Client: The target is the ligase-associated DNA damage response endonuclease PdeM from Rhodospirillales: MNPAPFHIAGERVMLDPAGVLYWPAAKLLAVADLHLEKGSASARRGALVPPWDSRMTLDRLVQRVGFWRPDIVVALGDSFHDRDGPARLPTAEADRLRRIAAAARLFWVLGNHDPVPPAGLPGEHGETFQLGPLAFRHESHGRRPLPRDEAERAEICGHHHPKAKITTRGGTISRPCFVADAGRMIMPAFGAYTGGLDVLHPAISGLFPRGGRAFLLGSERLFSFGLAEIRAASS

The starting nanobody is: DVQLQESGGGLVQAGGSLRLSCAASGSVDDFIAVGWWRQAPGKEREFVARIYPDGRTYLADSVKGRFTISIDSAENTLALQMNRLKPEDTAVYYCFAVGDDLYWGQGTQVTVSS

Co-folded model of the target and the binder:
Amino acid sequence: MNPAPFHIAGERVMLDPAGVLYWPAAKLLAVADLHLEKGSASARRGALVPPWDSRMTLDRLVQRVGFWRPDIVVALGDSFHDRDGPARLPTAEADRLRRIAAAARLFWVLGNHDPVPPAGLPGEHGETFQLGPLAFRHESHGRRPLPRDEAERAEICGHHHPKAKITTRGGTISRPCFVADAGRMIMPAFGAYTGGLDVLHPAISGLFPRGGRAFLLGSERLFSFGLAEIRAASS
Amino acid sequence: DVQLQESGGGLVQAGGSLRLSCAASGSVDDFIAVGWWRQAPGKEREFVARIYPDGRTYLADSVKGRFTISIDSAENTLALQMNRLKPEDTAVYYCFAVGDDLYWGQGTQVTVSS
Repeated sequence: MNPAPFHIAGERVMLDPAGVLYWPAAKLLAVADLHLEKGSASARRGALVPPWDSRMTLDRLVQRVGFWRPDIVVALGDSFHDRDGPARLPTAEADRLRRIAAAARLFWVLGNHDPVPPAGLPGEHGETFQLGPLAFRHESHGRRPLPRDEAERAEICGHHHPKAKITTRGGTISRPCFVADAGRMIMPAFGAYTGGLDVLHPAISGLFPRGGRAFLLGSERLFSFGLAEIRAASS
Repeated sequence: DVQLQESGGGLVQAGGSLRLSCAASGSVDDFIAVGWWRQAPGKEREFVARIYPDGRTYLADSVKGRFTISIDSAENTLALQMNRLKPEDTAVYYCFAVGDDLYWGQGTQVTVSS
């Protein structure tokens, strides 16, 4: 795997093809939209979805935590698919989270699907994690006035599950991506959930009025395109 | 099959000090992190301190300034120096190590009398 560097608010971060962000200066790993227990939530509503999605998602997360060896792990909200997800989490998967919390400071940013702390699981929680010039929150503040914390110069968010389309010989494919400019980044969803918004959708493109770049997740590396290039390539 | 064995627990008066030690069956430098958790009667285990192979440490706010964590690489041991102990520090203290899995010691009792 070949992580790519990106600079935001004067900070160098590493974009991981697995869909995590690592911030070397802070030894911080960020991950967005884990959506744990989506399979069991879907089964409760009668949908046929594999029940092992949390194991697969957490195995991937544990692997990236082992690679980067962070001091801090920040989950950017919607970490569980629904409010009852923590109670449905099997003991083996809860133990994976405990292993992460033993090795690193685990912080749960609260999100739309999990607006309360995950009961019975380790970690701290809050609406925003602020460290130096970077704020980690579930959803971008958008055009709203900035928080009173004057140290913030950029935000790292999830929520939108950004995807970008590329044209291949076999047709158009859609890939999860990071979308960023100098002051804002939206991370791809990490969970087994594959839905999301194209980066050209107004809910995402409106957050980058001066343009930005998409970093599409490949198997071993990222593929970078300007938002203007992506727009021009679409009909 | 990682084995961890704690020692140094006991009874101490408030304001006193104790030093806990943890011996590991593998090299303490080979783990991602080693440290201490504690469990007071009727409460869940809580994080106390961790130390990384490069010597960086992280302590819980409740013990910051009073506890010090260290590794003695020559003795292959992890230590927790606990100063200015309070009754609220009464708990079973567990050594942990993070490697391919999370490993725990058997625990050692610390009792702080008022």

How does it sit?

Consultant: Numbering runs sequentially along each chain, without an antibody scheme. The binder's CDR3 loop lies against the target helix carrying Arg98, Arg99, Ala102 and Ala103. Its CDR2 loop hydrogen-bonds to backbone around that helix's end and reaches the target's Lys27, Asp71 and Arg105. Structures and binding effects alike are computed, not measured, with each verdict reflecting how a structure predictor scores the interface.

Client: What does Y58G do? The binder's Tyr58, in CDR2, rests against the target's Arg105.

Consultant: The variant is inferior to the start by the score, so the start remains the running best. No reliable pose emerges. Glycine removes the ring and loosens the backbone, and either could weaken predicted binding.

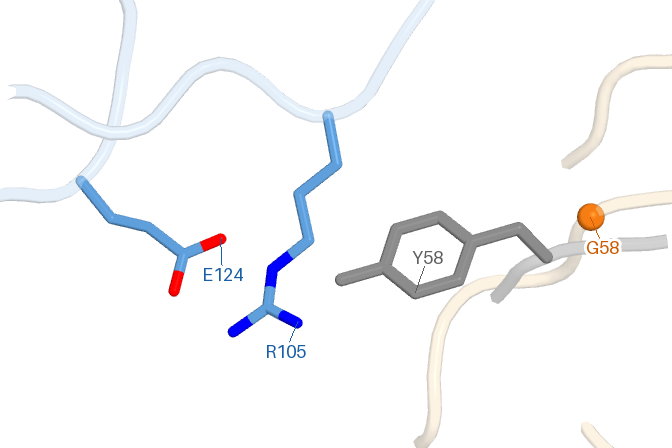
Y58G near target Arg105 and Glu124, with the old side chain in gray, the new residue in orange and target residues in blue. These views use one predicted model apiece and draw its polar contacts as dashes; the text goes by what most predictions agree on, which may be fewer bonds.

Client: And Y52A with V98I? In CDR2, Tyr52 touches the target's Asp71 and hydrogen-bonds to its Ala103 backbone. In CDR3, Val98 lies against the target's Arg99, Ala102 and Ala103.

Consultant: By the score, the pair is far inferior and is dropped. The binder cannot be placed with confidence. Alanine may forfeit the hydrogen bond, or isoleucine may crowd the helix, but neither swap can be blamed alone.

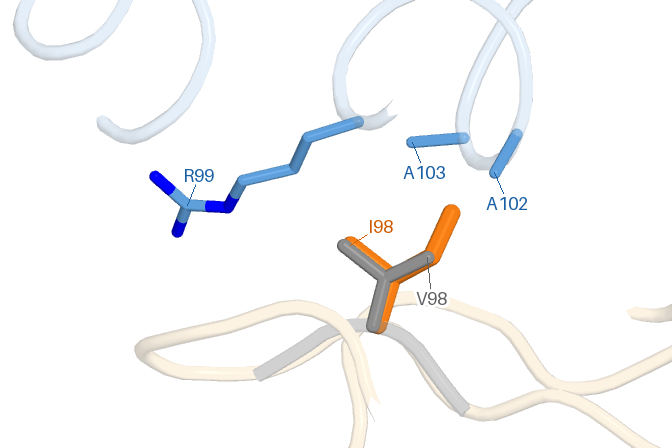
V98I, with the variant laid onto the earlier design's pose, beside target Arg99, Ala102 and Ala103.

Client: What about R50L? This CDR2 arginine hydrogen-bonds to the backbone of target Ala101, Ala102 and Ala104, and nestles against Ala102 through Ala104.

Consultant: It is far inferior by the score, and the start stays. There is no trustworthy pose to inspect. Arginine can donate hydrogen bonds to carbonyls exposed at a helix's end, and leucine's inability to do so probably matters.

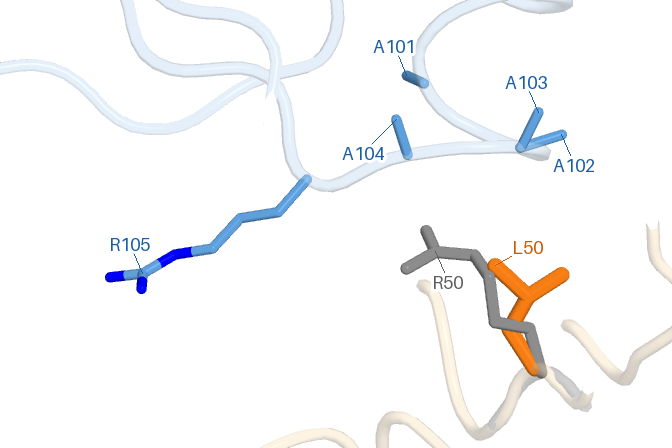
R50L, overlaid on the earlier design's pose, with target Ala101 through Arg105.

Client: How about Y52R with G99D? Tyr52 meets the target's Asp71 and Ala103, while the backbone of Gly99, in CDR3, hydrogen-bonds to the target's Arg99.

Consultant: This variant is superior by the score and becomes the running best, carrying both swaps forward. Arg52 keeps the bond to the target's Ala103 backbone and forms a salt bridge with its Asp71. The binder's Asp99 retains the backbone bond to target Arg99, and its neighbor Asp100 adds another. Better charge matching plausibly helps, though the two swaps' contributions cannot be separated.

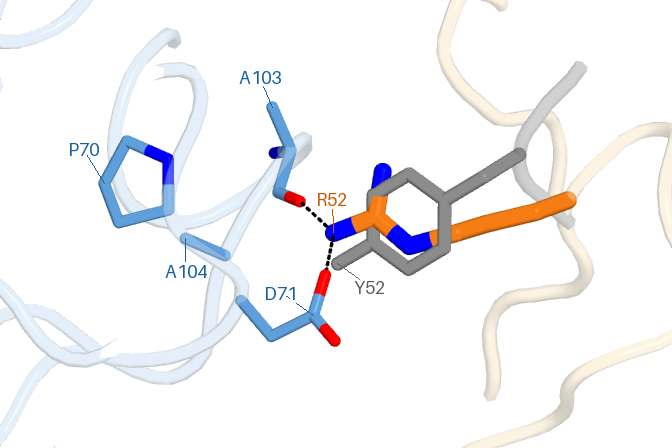
Y52R beside target Pro70, Asp71, Ala103 and Ala104.

Client: What happens with D100Y? Asp100, in CDR3, bonds through its backbone to the target's Arg99.

Consultant: The result is inferior by the score, so Asp100 stays. Tyr100 preserves the backbone bond, but the binder's framework Trp37 loses contact with the target's Pro122. That suggests a shift in seating that reaches beyond the loop.

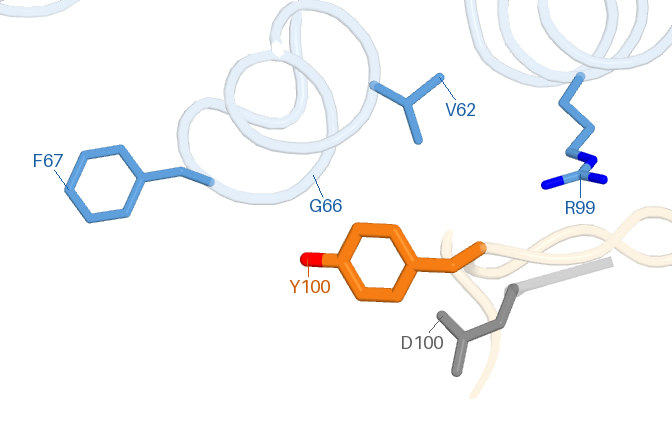
D100Y with target Val62, Gly66, Phe67 and Arg99.

Client: And R52K? Arg52 pairs with the target's Asp71 and hydrogen-bonds to its Ala103 backbone.

Consultant: Lysine is superior by the score and joins the running best. It keeps both interactions and adds a hydrogen bond to the target's Pro70 backbone. The charge is unchanged, so its compact tip may simply fit better among these oxygens.

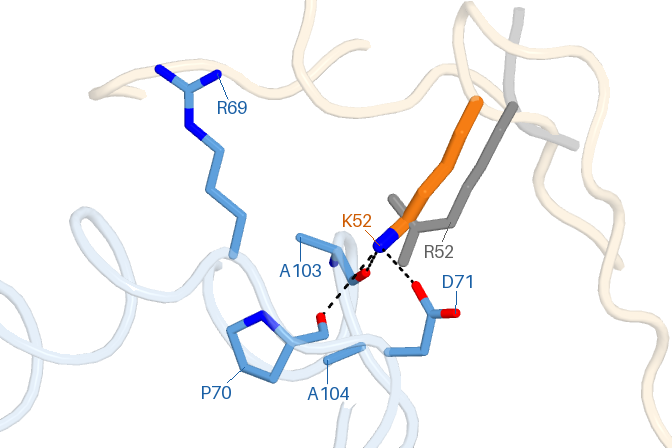
R52K among target Arg69, Pro70, Asp71, Ala103 and Ala104.

Client: What of R50Y? In the running best, Arg50 leans on the target's Ala103 and Ala104.

Consultant: That variant is far inferior by the score, and Arg50 is retained. The prediction settles on no dependable pose. With both leucine and tyrosine faring badly, the site seems to need arginine's reach, charge or hydrogen bonding more than bulk.

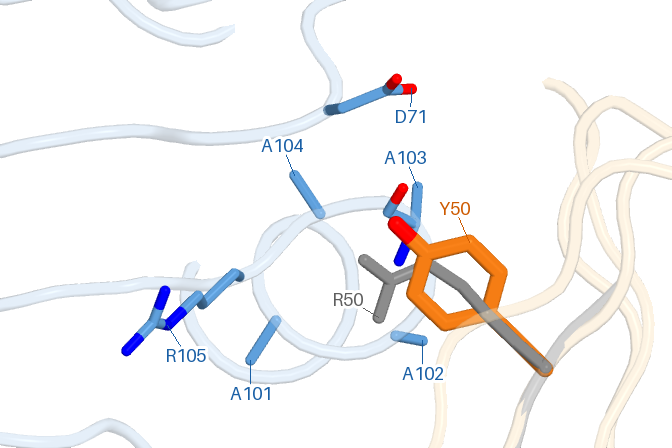
R50Y, placed on the earlier design's pose, near target Asp71 and Ala101 through Arg105.

Client: How does R56S fare? Arg56, in CDR2, forms a salt bridge with the target's Asp71 but also touches its similarly charged Lys27.

Consultant: By the score it is inferior, so arginine stays. Serine makes no lasting contact with the target. The salt bridge is apparently worth more than relief from the nearby positive charge.

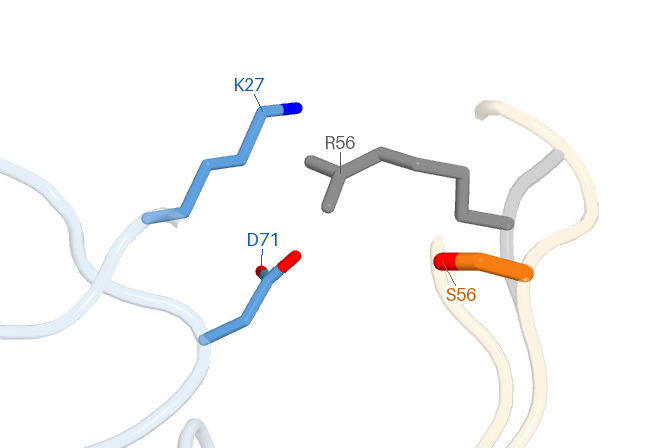
R56S near target Lys27 and Asp71.

Client: What about D100Y now that Lys52 is present? Asp100 still has its backbone bond to the target's Arg99.

Consultant: It is about level by the score and is not adopted. The backbone bond persists, while the binder's framework Glu44 gains a salt bridge with target Arg88 and contact with target Gly120. Those additions bring no clear advantage. A backbone bond needs no particular side chain, which may explain why it survives in both backgrounds.

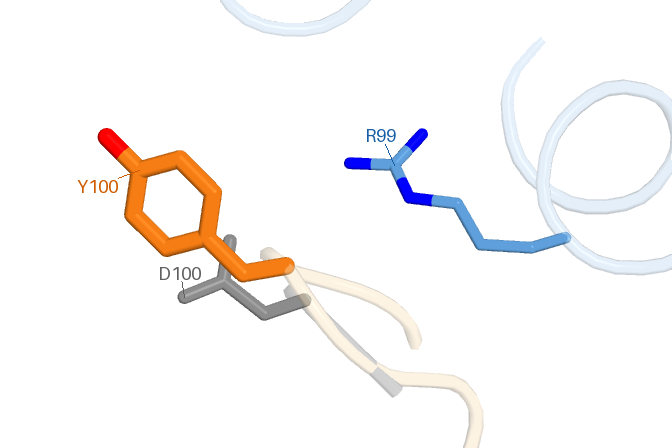
D100Y beside target Arg99.

Client: And D99Y? The binder's Asp99 only grazes the target's Arg99 at this stage.

Consultant: This swap is inferior by the score and is set aside. Tyr99 finds no stable contact. Binder Ala33 now touches target Ala103 and binder Asp101 forms a salt bridge with target Arg99, but binder Val98 loses its packing against that arginine. The loop may rearrange unfavorably, or miss the negative charge.

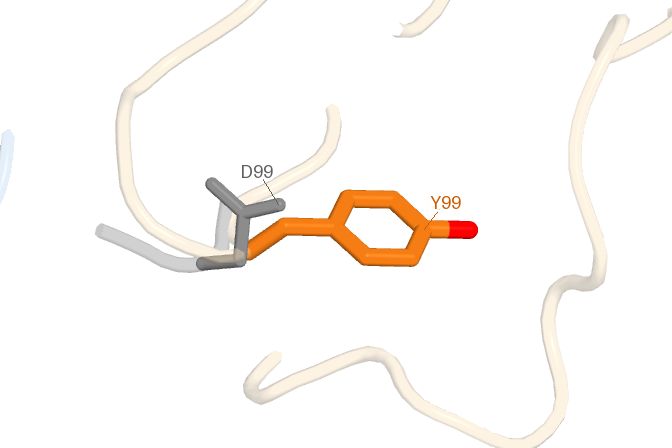
D99Y, with no target residue close enough to be drawn.

Client: What does Y58T do? Tyr58 now both hydrogen-bonds to and lies against the target's Arg105.

Consultant: Threonine comes out inferior by the score, leaving the running best unchanged. It has no consistent contact with the target. Taken with the glycine variant, this suggests that tyrosine's long aromatic side chain matters, and a hydroxyl on a short one is no substitute.

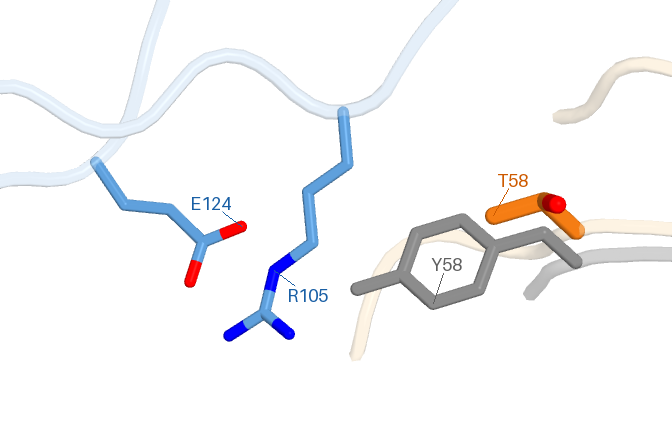
Y58T near target Arg105 and Glu124.

Client: How about F96T? Phe96, in CDR3, presses against the target's Ala102.

Consultant: The variant is superior by the score, so Thr96 enters the running best. Threonine itself holds no steady contact, but binder Trp37 gains packing against target Arg98 and Ala102, and binder Glu44 against target Gly120. Removing the bulky ring may let the framework settle closer.

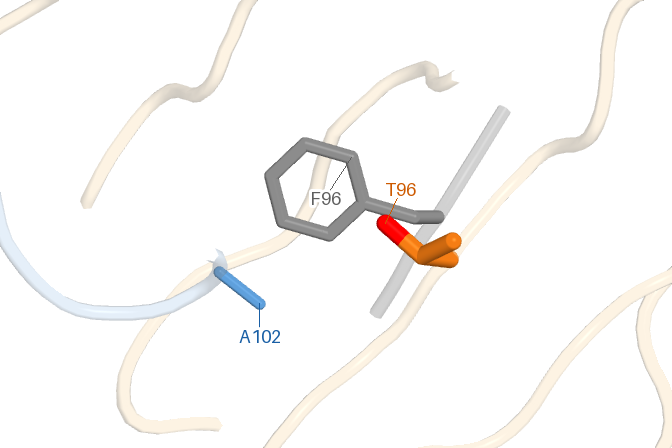
F96T beside target Ala102.

Client: And D101E? Asp101, in CDR3, just brushes the target's Arg99.

Consultant: The score is essentially unchanged, and Asp101 stays. Glutamate makes the same marginal contact. Keeping the charge while adding a little length seems to matter little at this peripheral position.

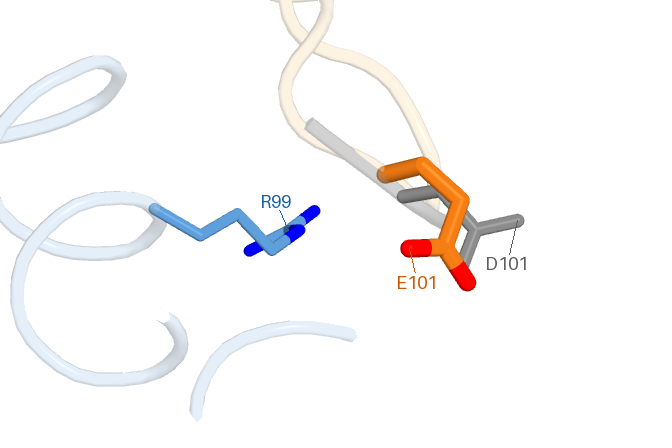
D101E near target Arg99.

Client: What happens with L102F? Leu102, in CDR3, sits against the target's Arg98, Arg99 and Ala102.

Consultant: Phenylalanine is inferior by the score, so leucine is kept. The ring touches the same residues, but binder Val98 loses contact with target Ala103. A larger, stiffer side chain may prop the loop away from the helix.

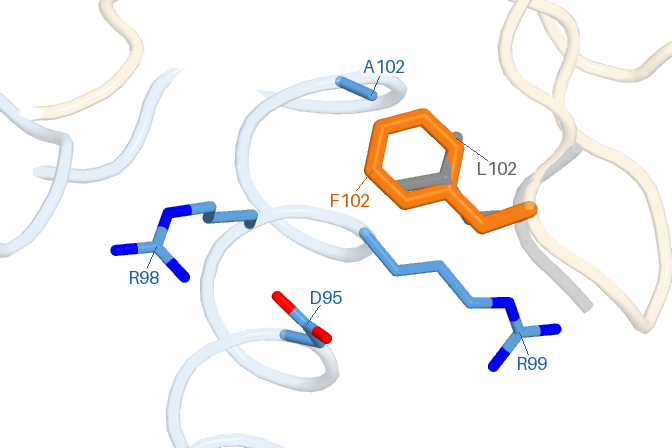
L102F with target Asp95, Arg98, Arg99 and Ala102.

Client: What about A33V? Ala33, in CDR1, scarcely reaches the target's Ala102 and Ala103.

Consultant: By the score it is far inferior, and alanine remains. Valine does pack against target Ala103, but the binder loses contacts elsewhere: Trp37's packing on target Arg98, Lys52's hydrogen bond to the target's Ala103 backbone, and Tyr58's hydrogen bond to target Glu124. The branched side chain probably acts as a wedge.

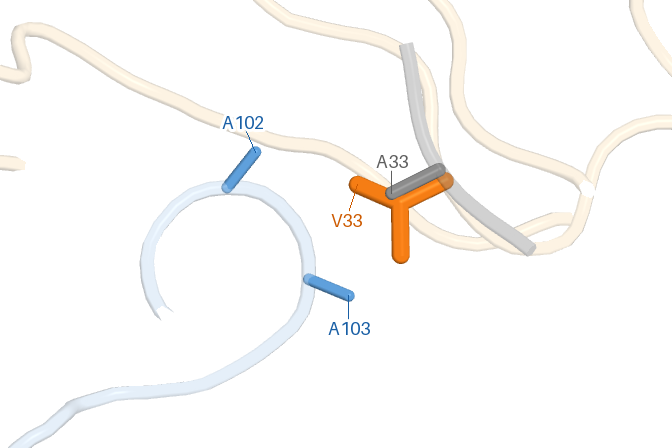
A33V beside target Ala102 and Ala103.

Client: Which design is best overall?

Consultant: The one carrying Y52K, F96T and G99D: DVQLQESGGGLVQAGGSLRLSCAASGSVDDFIAVGWWRQAPGKEREFVARIKPDGRTYLADSVKGRFTISIDSAENTLALQMNRLKPEDTAVYYCTAVDDDLYWGQGTQVTVSS

It is far superior to the start by the score, and its predicted interface is confident.

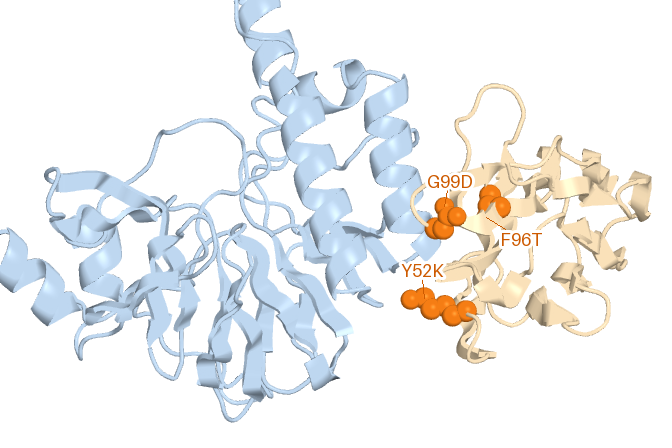
The whole final complex, with the target pale blue, the binder pale orange and side chains that differ from the start as orange spheres.

Client: So what does this target want from a binder?

Consultant: The predictions favor a polar CDR2 grip around the helix's end. That means arginine at binder position 50, bonding to the target's Ala101 and Ala104 backbone, and positive side chains at 52 and 56 facing target Asp71, with lysine preferred at 52. Tyrosine at 58 spans the gap to the target's Arg105 and Glu124.

Along the helix's alanine-rich face, they favor modest side chains: binder Val98 and Leu102 for packing, little Ala33, and Thr96, which seems to leave room for framework Trp37. The binder's Asp99 and Asp100 hold target Arg99 through their backbones, while its Glu44 pairs with target Arg98.

They argue against replacing binder Arg50 with leucine or tyrosine, shortening 56 or 58, and adding bulk at 33 or 102. Tyrosine is unfavorable at 99 and offers nothing at 100. A new local contact is worth little if the surrounding interface comes loose.